Researcher: The target is an AB hydrolase-1 domain-containing protein from Candidatus Curtissbacteria, possibly a single domain of it: MFREKRSFKNSRGLNLLAIFEGRNRNSPAVVMCHGFGSSKDSESTSDLAQKLITSGFNVYRFDFTGCGQSEGNLDQCTPNAGLDDLSSAVRNLGKEKFALYGSSYGGFISLMYASGKKITSS

The starting binder is a nanobody: QVQLVESGGGLVQPGGSLRLSCAASGSIDPAVEMGWYRQAPGEQRESVASMNRFGVTHYADSVKGRFTISRDNAKNTVALQMNSLKPEDTAVYYCHAIVQEGLTFHLYWGQGTQVTVSS

Modelled complex:
Amino acid sequence: MFREKRSFKNSRGLNLLAIFEGRNRNSPAVVMCHGFGSSKDSESTSDLAQKLITSGFNVYRFDFTGCGQSEGNLDQCTPNAGLDDLSSAVRNLGKEKFALYGSSYGGFISLMYASGKKITSS
Amino acid sequence: QVQLVESGGGLVQPGGSLRLSCAASGSIDPAVEMGWYRQAPGEQRESVASMNRFGVTHYADSVKGRFTISRDNAKNTVALQMNSLKPEDTAVYYCHAIVQEGLTFHLYWGQGTQVTVSS
């Protein structure tokens, strides 16, 4: 078992906080993107992280701009800010392979990061 | 499999300029992100510049105002214009790309190109 507290700067110079946690460093990594106004430390985020770790994943969870222990204000938690934060988190993770998990706001950011296309309603 | 092919490195005097280029072969879609890292002898590899497919850029503080990253998504290429070069910029420069493959994301690295800034 390992648990690493990390900090890193996004492209706008704001310091963001993360936790990288798992059983075996060679296991697949999942980056968790929390919902609007939530944090990496919310009960729901923490509970899911432990379930993922038990299932054999490493988990990287971070606080978006203006959320949790990260710098900034909640009104700065925009789609563009979220994309910048996620890109910066991936650089800090430093793994050659990872998957994304996101809920609500974090779900939007994850989808925009992944596809680069808007999702149609069809 | 994606392969990254770098070019443009070399020897230049302080204050000079170089342009690095990198092309991704084997990829059918634009990379989620492309960019450049560098590693000097005895140092850790550090991010220099990157750009996502929407044109959002990141620059290391040490290169802001001197380096400019650009992409051509249709050709899956990235370039780094390096101006006002300093001896401290001497390093092996690695192209990198983040490519989505199914439900996961993969980082690919080039072999590196040497940039030497010396009188």

Which site are we looking at?

Modeller: A target surface with helical residues such as Leu83, Ser87, Arg91 and Tyr113, a loop through Gly94 to Glu96, and a strand from Lys97 to Leu100. Every structure and outcome we discuss is computed, not measured. Numbering is sequential along each chain and follows no antibody scheme. Each mutant is compared with the reference, the best design so far.

Researcher: What does F105Y in the binder's CDR3 do?

Modeller: It is disfavored by the calculation. Tyrosine adds a hydroxyl to the ring, but neither this mutant nor the starting design is placed reliably on the target, so contacts cannot say why.

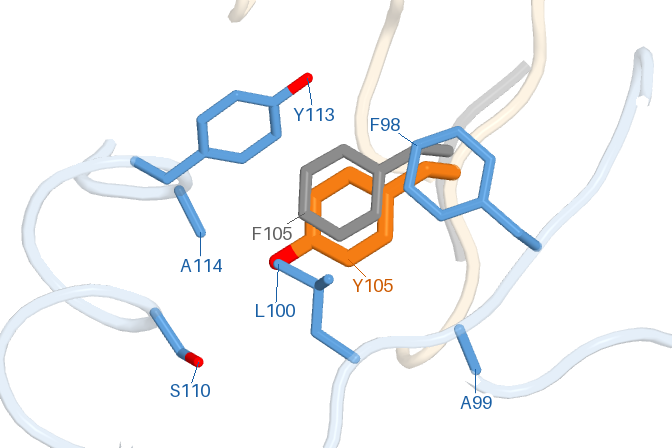
F105Y, with the old side chain gray, the new one orange and target residues, including Phe98, Leu100 and Tyr113, blue. These views use one predicted model apiece and draw its polar contacts as dashes; the discussion ignores those that don't recur across predictions.

Researcher: And reversing a charge in CDR2 with R53E?

Modeller: The calculation disfavors it. The binder's position remains uncertain, so I cannot blame any particular charge pairing.

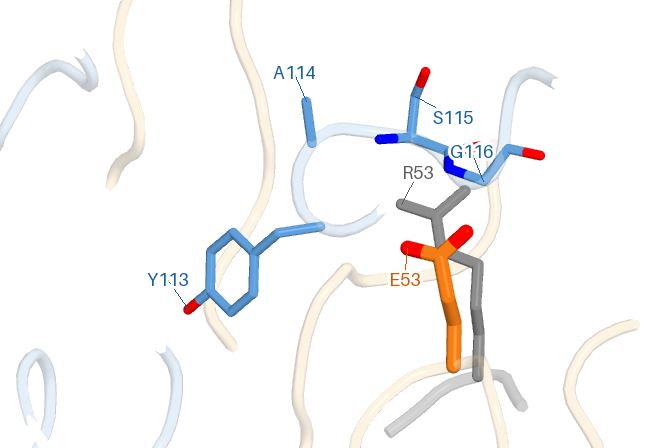
R53E with target residues Tyr113 through Gly116.

Researcher: What about a small hydrophobic side chain there, R53V?

Modeller: Also disfavored, and again there is no dependable arrangement to interpret.

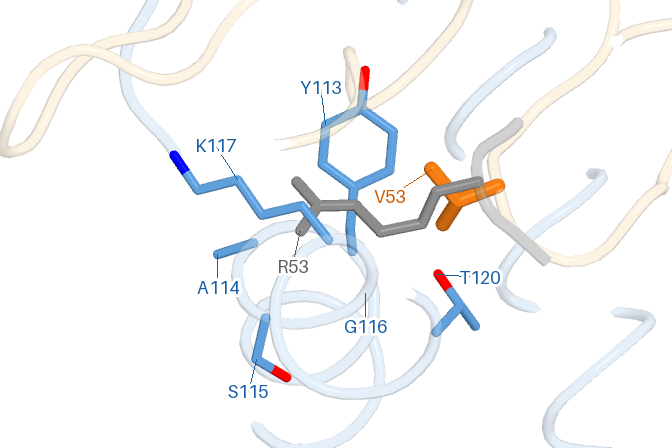
R53V with target residues Tyr113 through Lys117, and Thr120.

Researcher: And R53K, which keeps the positive charge?

Modeller: That too is disfavored. Charge alone seems not to explain the preference for arginine, though the docking is still unsettled. The binder keeps Arg53.

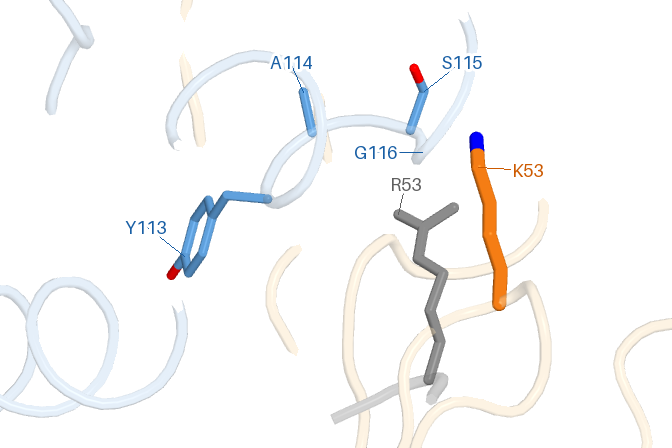
R53K beside the target's Tyr113, Ala114, Ser115 and Gly116.

Researcher: How does L107R in CDR3 fare?

Modeller: It is strongly favored by the calculation and becomes the reference. The binder now has a credible placement. Its Arg107 side chain hydrogen-bonds to the backbone of target Val90 and Lys95 and rests against Val90 and Glu96, while its main chain bonds to that of Glu96. Leucine's side chain cannot donate hydrogen bonds, so arginine plausibly supplies an anchor where the target's helix gives way to a loop.

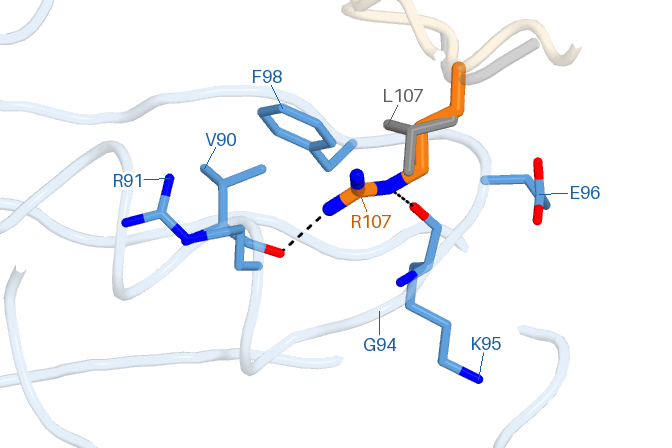
L107R with the target's Val90, Gly94, Lys95 and Glu96.

Researcher: What happens with P30S in CDR1?

Modeller: The calculation is essentially indifferent, so Pro30 stays. Neither residue holds a lasting contact with the target. Elsewhere, binder Val56 leaves target Asp84, and binder Thr57 loses a backbone hydrogen bond to target Ser11, at no evident cost.

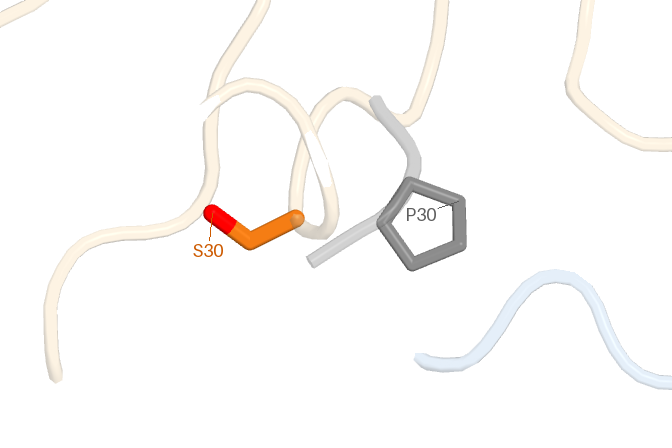
P30S, with no target residue near enough to be drawn.

Researcher: And H58Y in CDR2 together with H106R in CDR3?

Modeller: The pair is favored, and both substitutions carry forward. Binder His58 hydrogen-bonds to target Arg91 and lies against it. Tyr58 gives up the bond but touches Ser11 as well as Arg91. Binder residue 106 leans on target Lys97 before and after. The larger ring's reach may help, but neither substitution is tested alone.

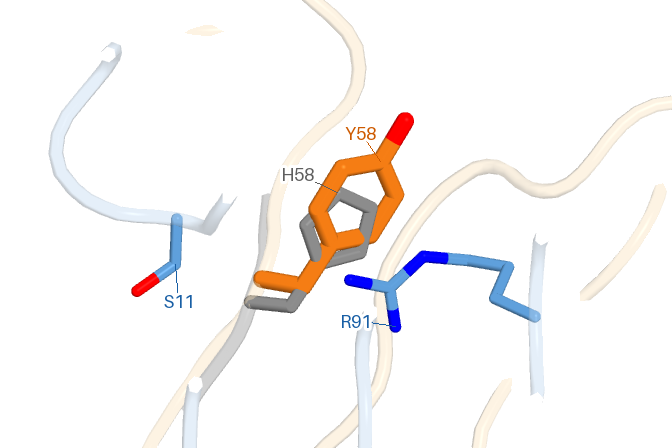
H58Y with the target's Ser11 and Arg91.

Researcher: What does T104E in CDR3 do?

Modeller: It comes out about level, and the reference stands. Binder Thr104 only grazes target Lys97, Phe98 and Ala99. Glutamate brushes Lys97 and Phe98 without forming a salt bridge to the lysine, and binder Arg53 loses contact with target Gly116.

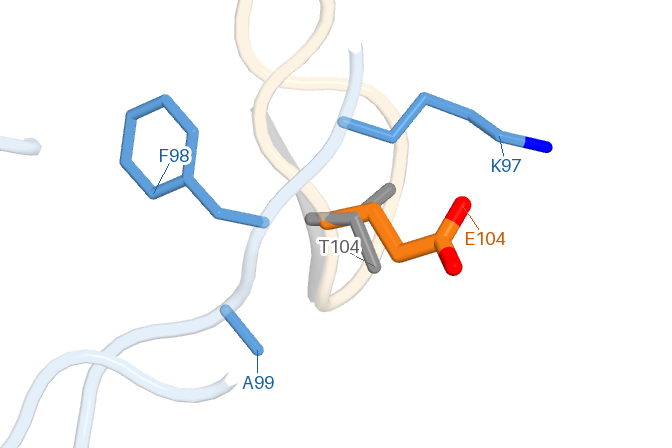
T104E beside the target's Lys97, Phe98 and Ala99.

Researcher: And T104L at the same spot?

Modeller: Neither favored nor disfavored, so Thr104 remains. Leucine settles against target Ala99 without apparent benefit. With polar, acidic and hydrophobic residues faring alike, this position seems peripheral.

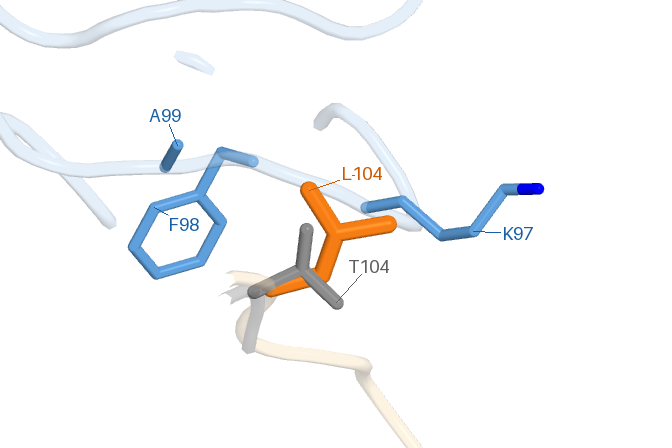
T104L with target residues Lys97 through Ala99.

Researcher: What about combining F105Y and R107V?

Modeller: The calculation disfavors that mutant. Binder Tyr105 keeps what phenylalanine has: a main-chain hydrogen bond with target Phe98, and packing against Phe98, Leu100, Tyr113 and Ala114. Binder Val107 retains the contacts with target Glu96 but loses arginine's bonds to the Val90 and Lys95 backbone. That loss is a plausible cause, although the added hydroxyl could also contribute.

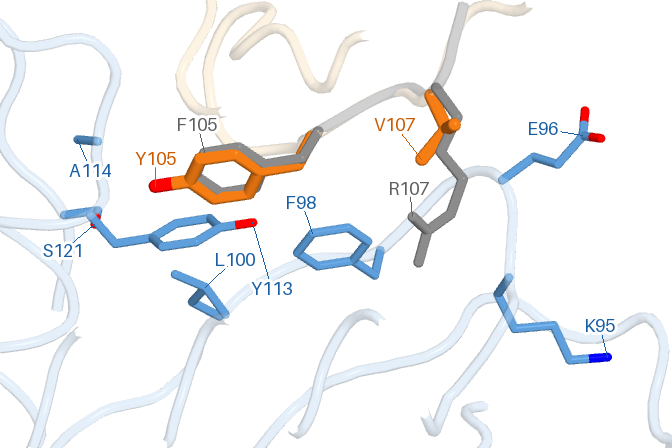
F105Y and R107V with target residues including Lys95, Glu96, Phe98 and Tyr113.

Researcher: How does V56P in CDR2 turn out?

Modeller: It is favored and joins the reference. In the outgoing reference, Val56 has no persistent target contact, whereas Pro56 sits against target Leu83 and Asp84. Binder Asn52 also gains a hydrogen bond to target Ser87, while binder Phe54 leaves target Leu83 and Met112. Proline restricts the backbone, which may hold the loop in a shape that suits this helix.

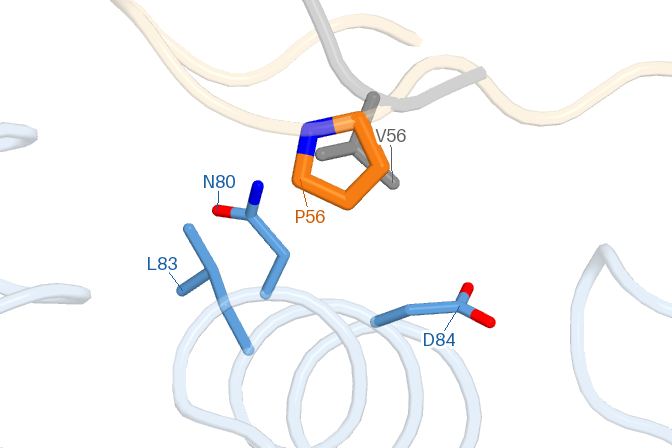
V56P with the target's Asn80, Leu83 and Asp84.

Researcher: And E33I in CDR1 with P56N?

Modeller: Strongly disfavored. Binder Glu33 skims target Ser87 and Tyr113, while isoleucine presses on Ser87. Binder Asn56 hydrogen-bonds to target Asn80 and the Asp84 backbone and still touches Asp84, but lacks proline's contact with Leu83. Binder Phe54 returns to target Leu83 and Met112, and binder Arg53 shifts its bond from the target backbone at Ser115 to Tyr113. New hydrogen bonds evidently guarantee nothing. Losing proline's rigidity or the glutamate could each be responsible.

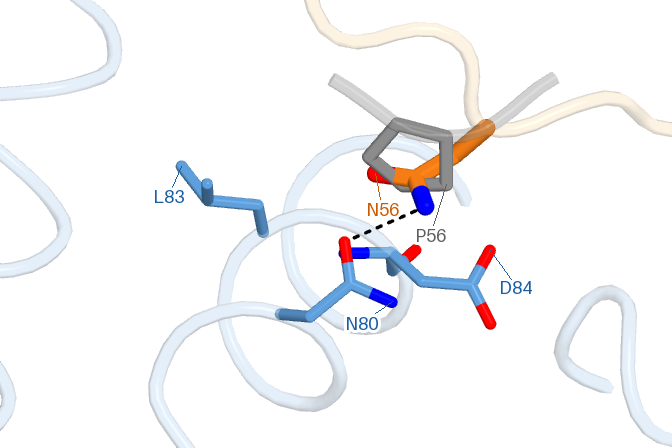
P56N beside the target's Asn80, Leu83 and Asp84.

Researcher: What does R107K do?

Modeller: The calculation disfavors it heavily. Lysine keeps the bond to the target's Val90 backbone and the Glu96 contacts, but loses the Lys95 bond and the packing against Gly94. Among other shifts, binder Asn52 loses its bond to target Ser87, and binder Glu33 gains a salt bridge with target Arg91. I infer that arginine's broad guanidinium group bridges backbone oxygens in a way that lysine's amine does not, despite the same charge.

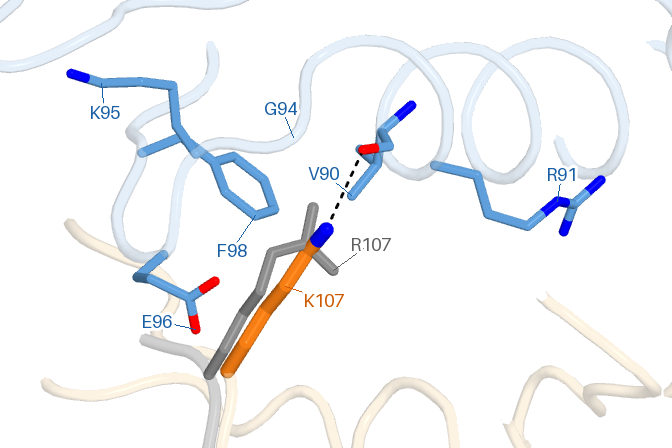
R107K with target residues including Val90, Gly94, Lys95 and Glu96.

Researcher: What about G55I and T57Y, on either side of binder Pro56?

Modeller: Together they are disfavored. Binder Gly55 lightly touches target Leu83, and isoleucine finds no stable partner. Binder Thr57 grazes target Ser11, whereas tyrosine lies against Ser87, Ser88 and Arg91 and bonds to the Ser87 backbone. Other contacts appear too, but Pro56 loses target Leu83 and Asp84, and binder Ser47 loses target Arg91. The added bulk may unseat the loop, though I cannot separate the substitutions.

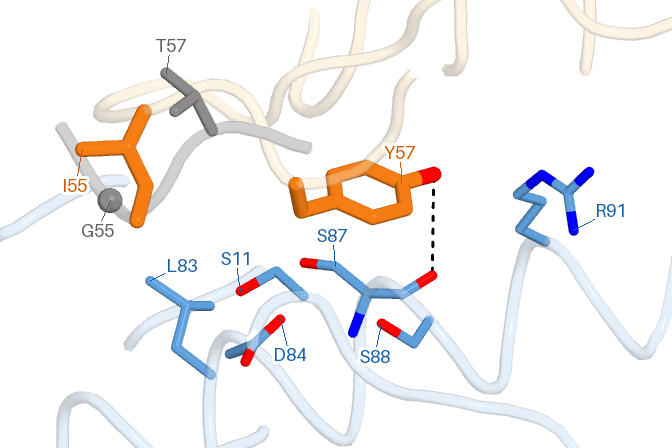
G55I and T57Y with target residues including Ser11, Leu83, Ser87 and Arg91.

Researcher: And R107H?

Modeller: It is disfavored by a wide margin. Histidine keeps the bond to the target's Lys95 backbone and the Glu96 contacts, but misses Val90 and Gly94. Binder Glu33 gains contacts with target Ser87 and Tyr113, while binder Asn52 loses its Ser87 bond. Like lysine, histidine makes only part of arginine's bridge. That cannot be the whole explanation, since the valine mutant lacks the bridge entirely and suffers less, albeit in a different background.

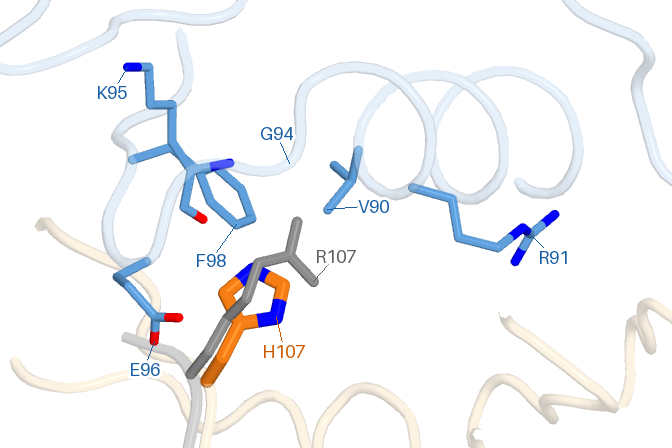
R107H beside the target's Val90, Gly94, Lys95 and Glu96.

Researcher: How does N52L in CDR2 fare?

Modeller: The calculation favors it, making it the new reference. Asparagine's hydrogen bond to target Ser87 gives way to leucine packing against Leu83, Ser87 and Tyr113, and binder Glu33 now bonds to Ser87. A hydrophobic side chain probably suits this largely nonpolar patch, especially as the serine still has a polar partner.

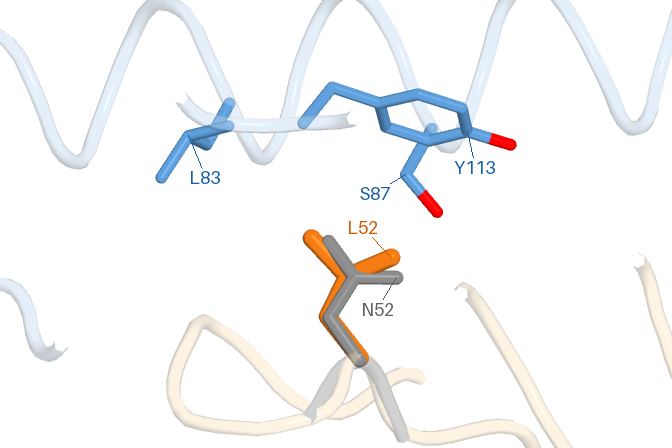
N52L with the target's Leu83, Ser87 and Tyr113.

Researcher: And V32M in CDR1 with F105Y?

Modeller: That combination is disfavored. Binder Val32 touches target Tyr113, and methionine extends to Ala114 as well. Binder Tyr105 loses phenylalanine's contact with Ala114 while keeping the rest. The larger side chains may compete for room, or the hydroxyl may suit this nonpolar patch poorly. Every mutant containing F105Y is disfavored, but its only solo test lacks a reliable structure.

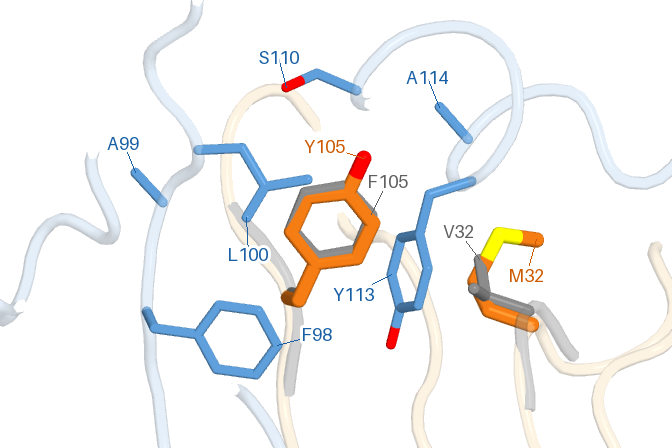
V32M and F105Y with target residues including Phe98, Leu100, Tyr113 and Ala114.

Researcher: Which design is best overall?

Modeller: The one carrying N52L, V56P, H58Y, H106R and L107R. It is strongly favored over the start, and its interface is predicted with confidence. Its sequence is: QVQLVESGGGLVQPGGSLRLSCAASGSIDPAVEMGWYRQAPGEQRESVASMLRFGPTYYADSVKGRFTISRDNAKNTVALQMNSLKPEDTAVYYCHAIVQEGLTFRRYWGQGTQVTVSS

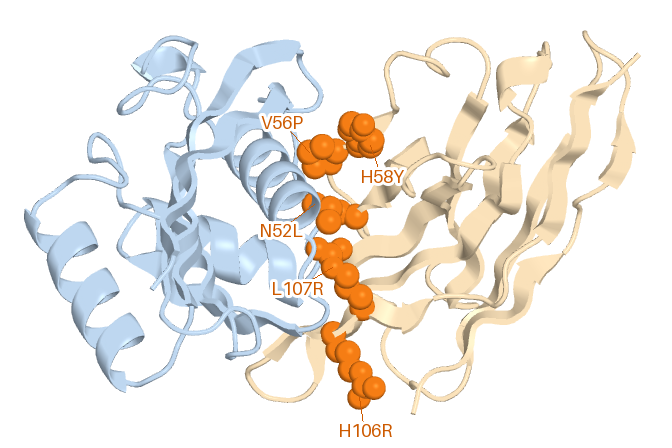
The whole final complex, with the target pale blue, the binder pale orange and side chains that differ from the start as orange spheres.

Researcher: So what does this target want from a binder?

Modeller: The predictions favor a CDR3 that engages the target's backbone. The clearest preference is for binder Arg107, whose side chain links target Val90 and Lys95 while its main chain pairs with Glu96. Binder Phe105 pairs with the backbone of target Phe98 and sets a nonpolar ring among Phe98, Leu100, Tyr113 and Ala114.

In CDR2, they favor hydrophobic Leu52 against target Leu83 and Tyr113, and compact, rigid Pro56 against target Leu83 and Asp84. Binder Arg53, which ends up bonded to the target's Ala114 backbone, is preferred to glutamate, valine or lysine, at least in the starting design. Binder Tyr58 and Arg106 are supported as a pair, lying against target Arg91 and Lys97 respectively. Binder positions 30 and 104 tolerate the substitutions tried.

The predictions argue against replacing Arg107, even with lysine, and against tyrosine at binder position 105. They also disfavor enlarging both neighbors of Pro56, or replacing it and Glu33 together. New contacts elsewhere do not rescue those mutants, so expected binding seems to depend most on preserving the backbone anchor and the close nonpolar fit.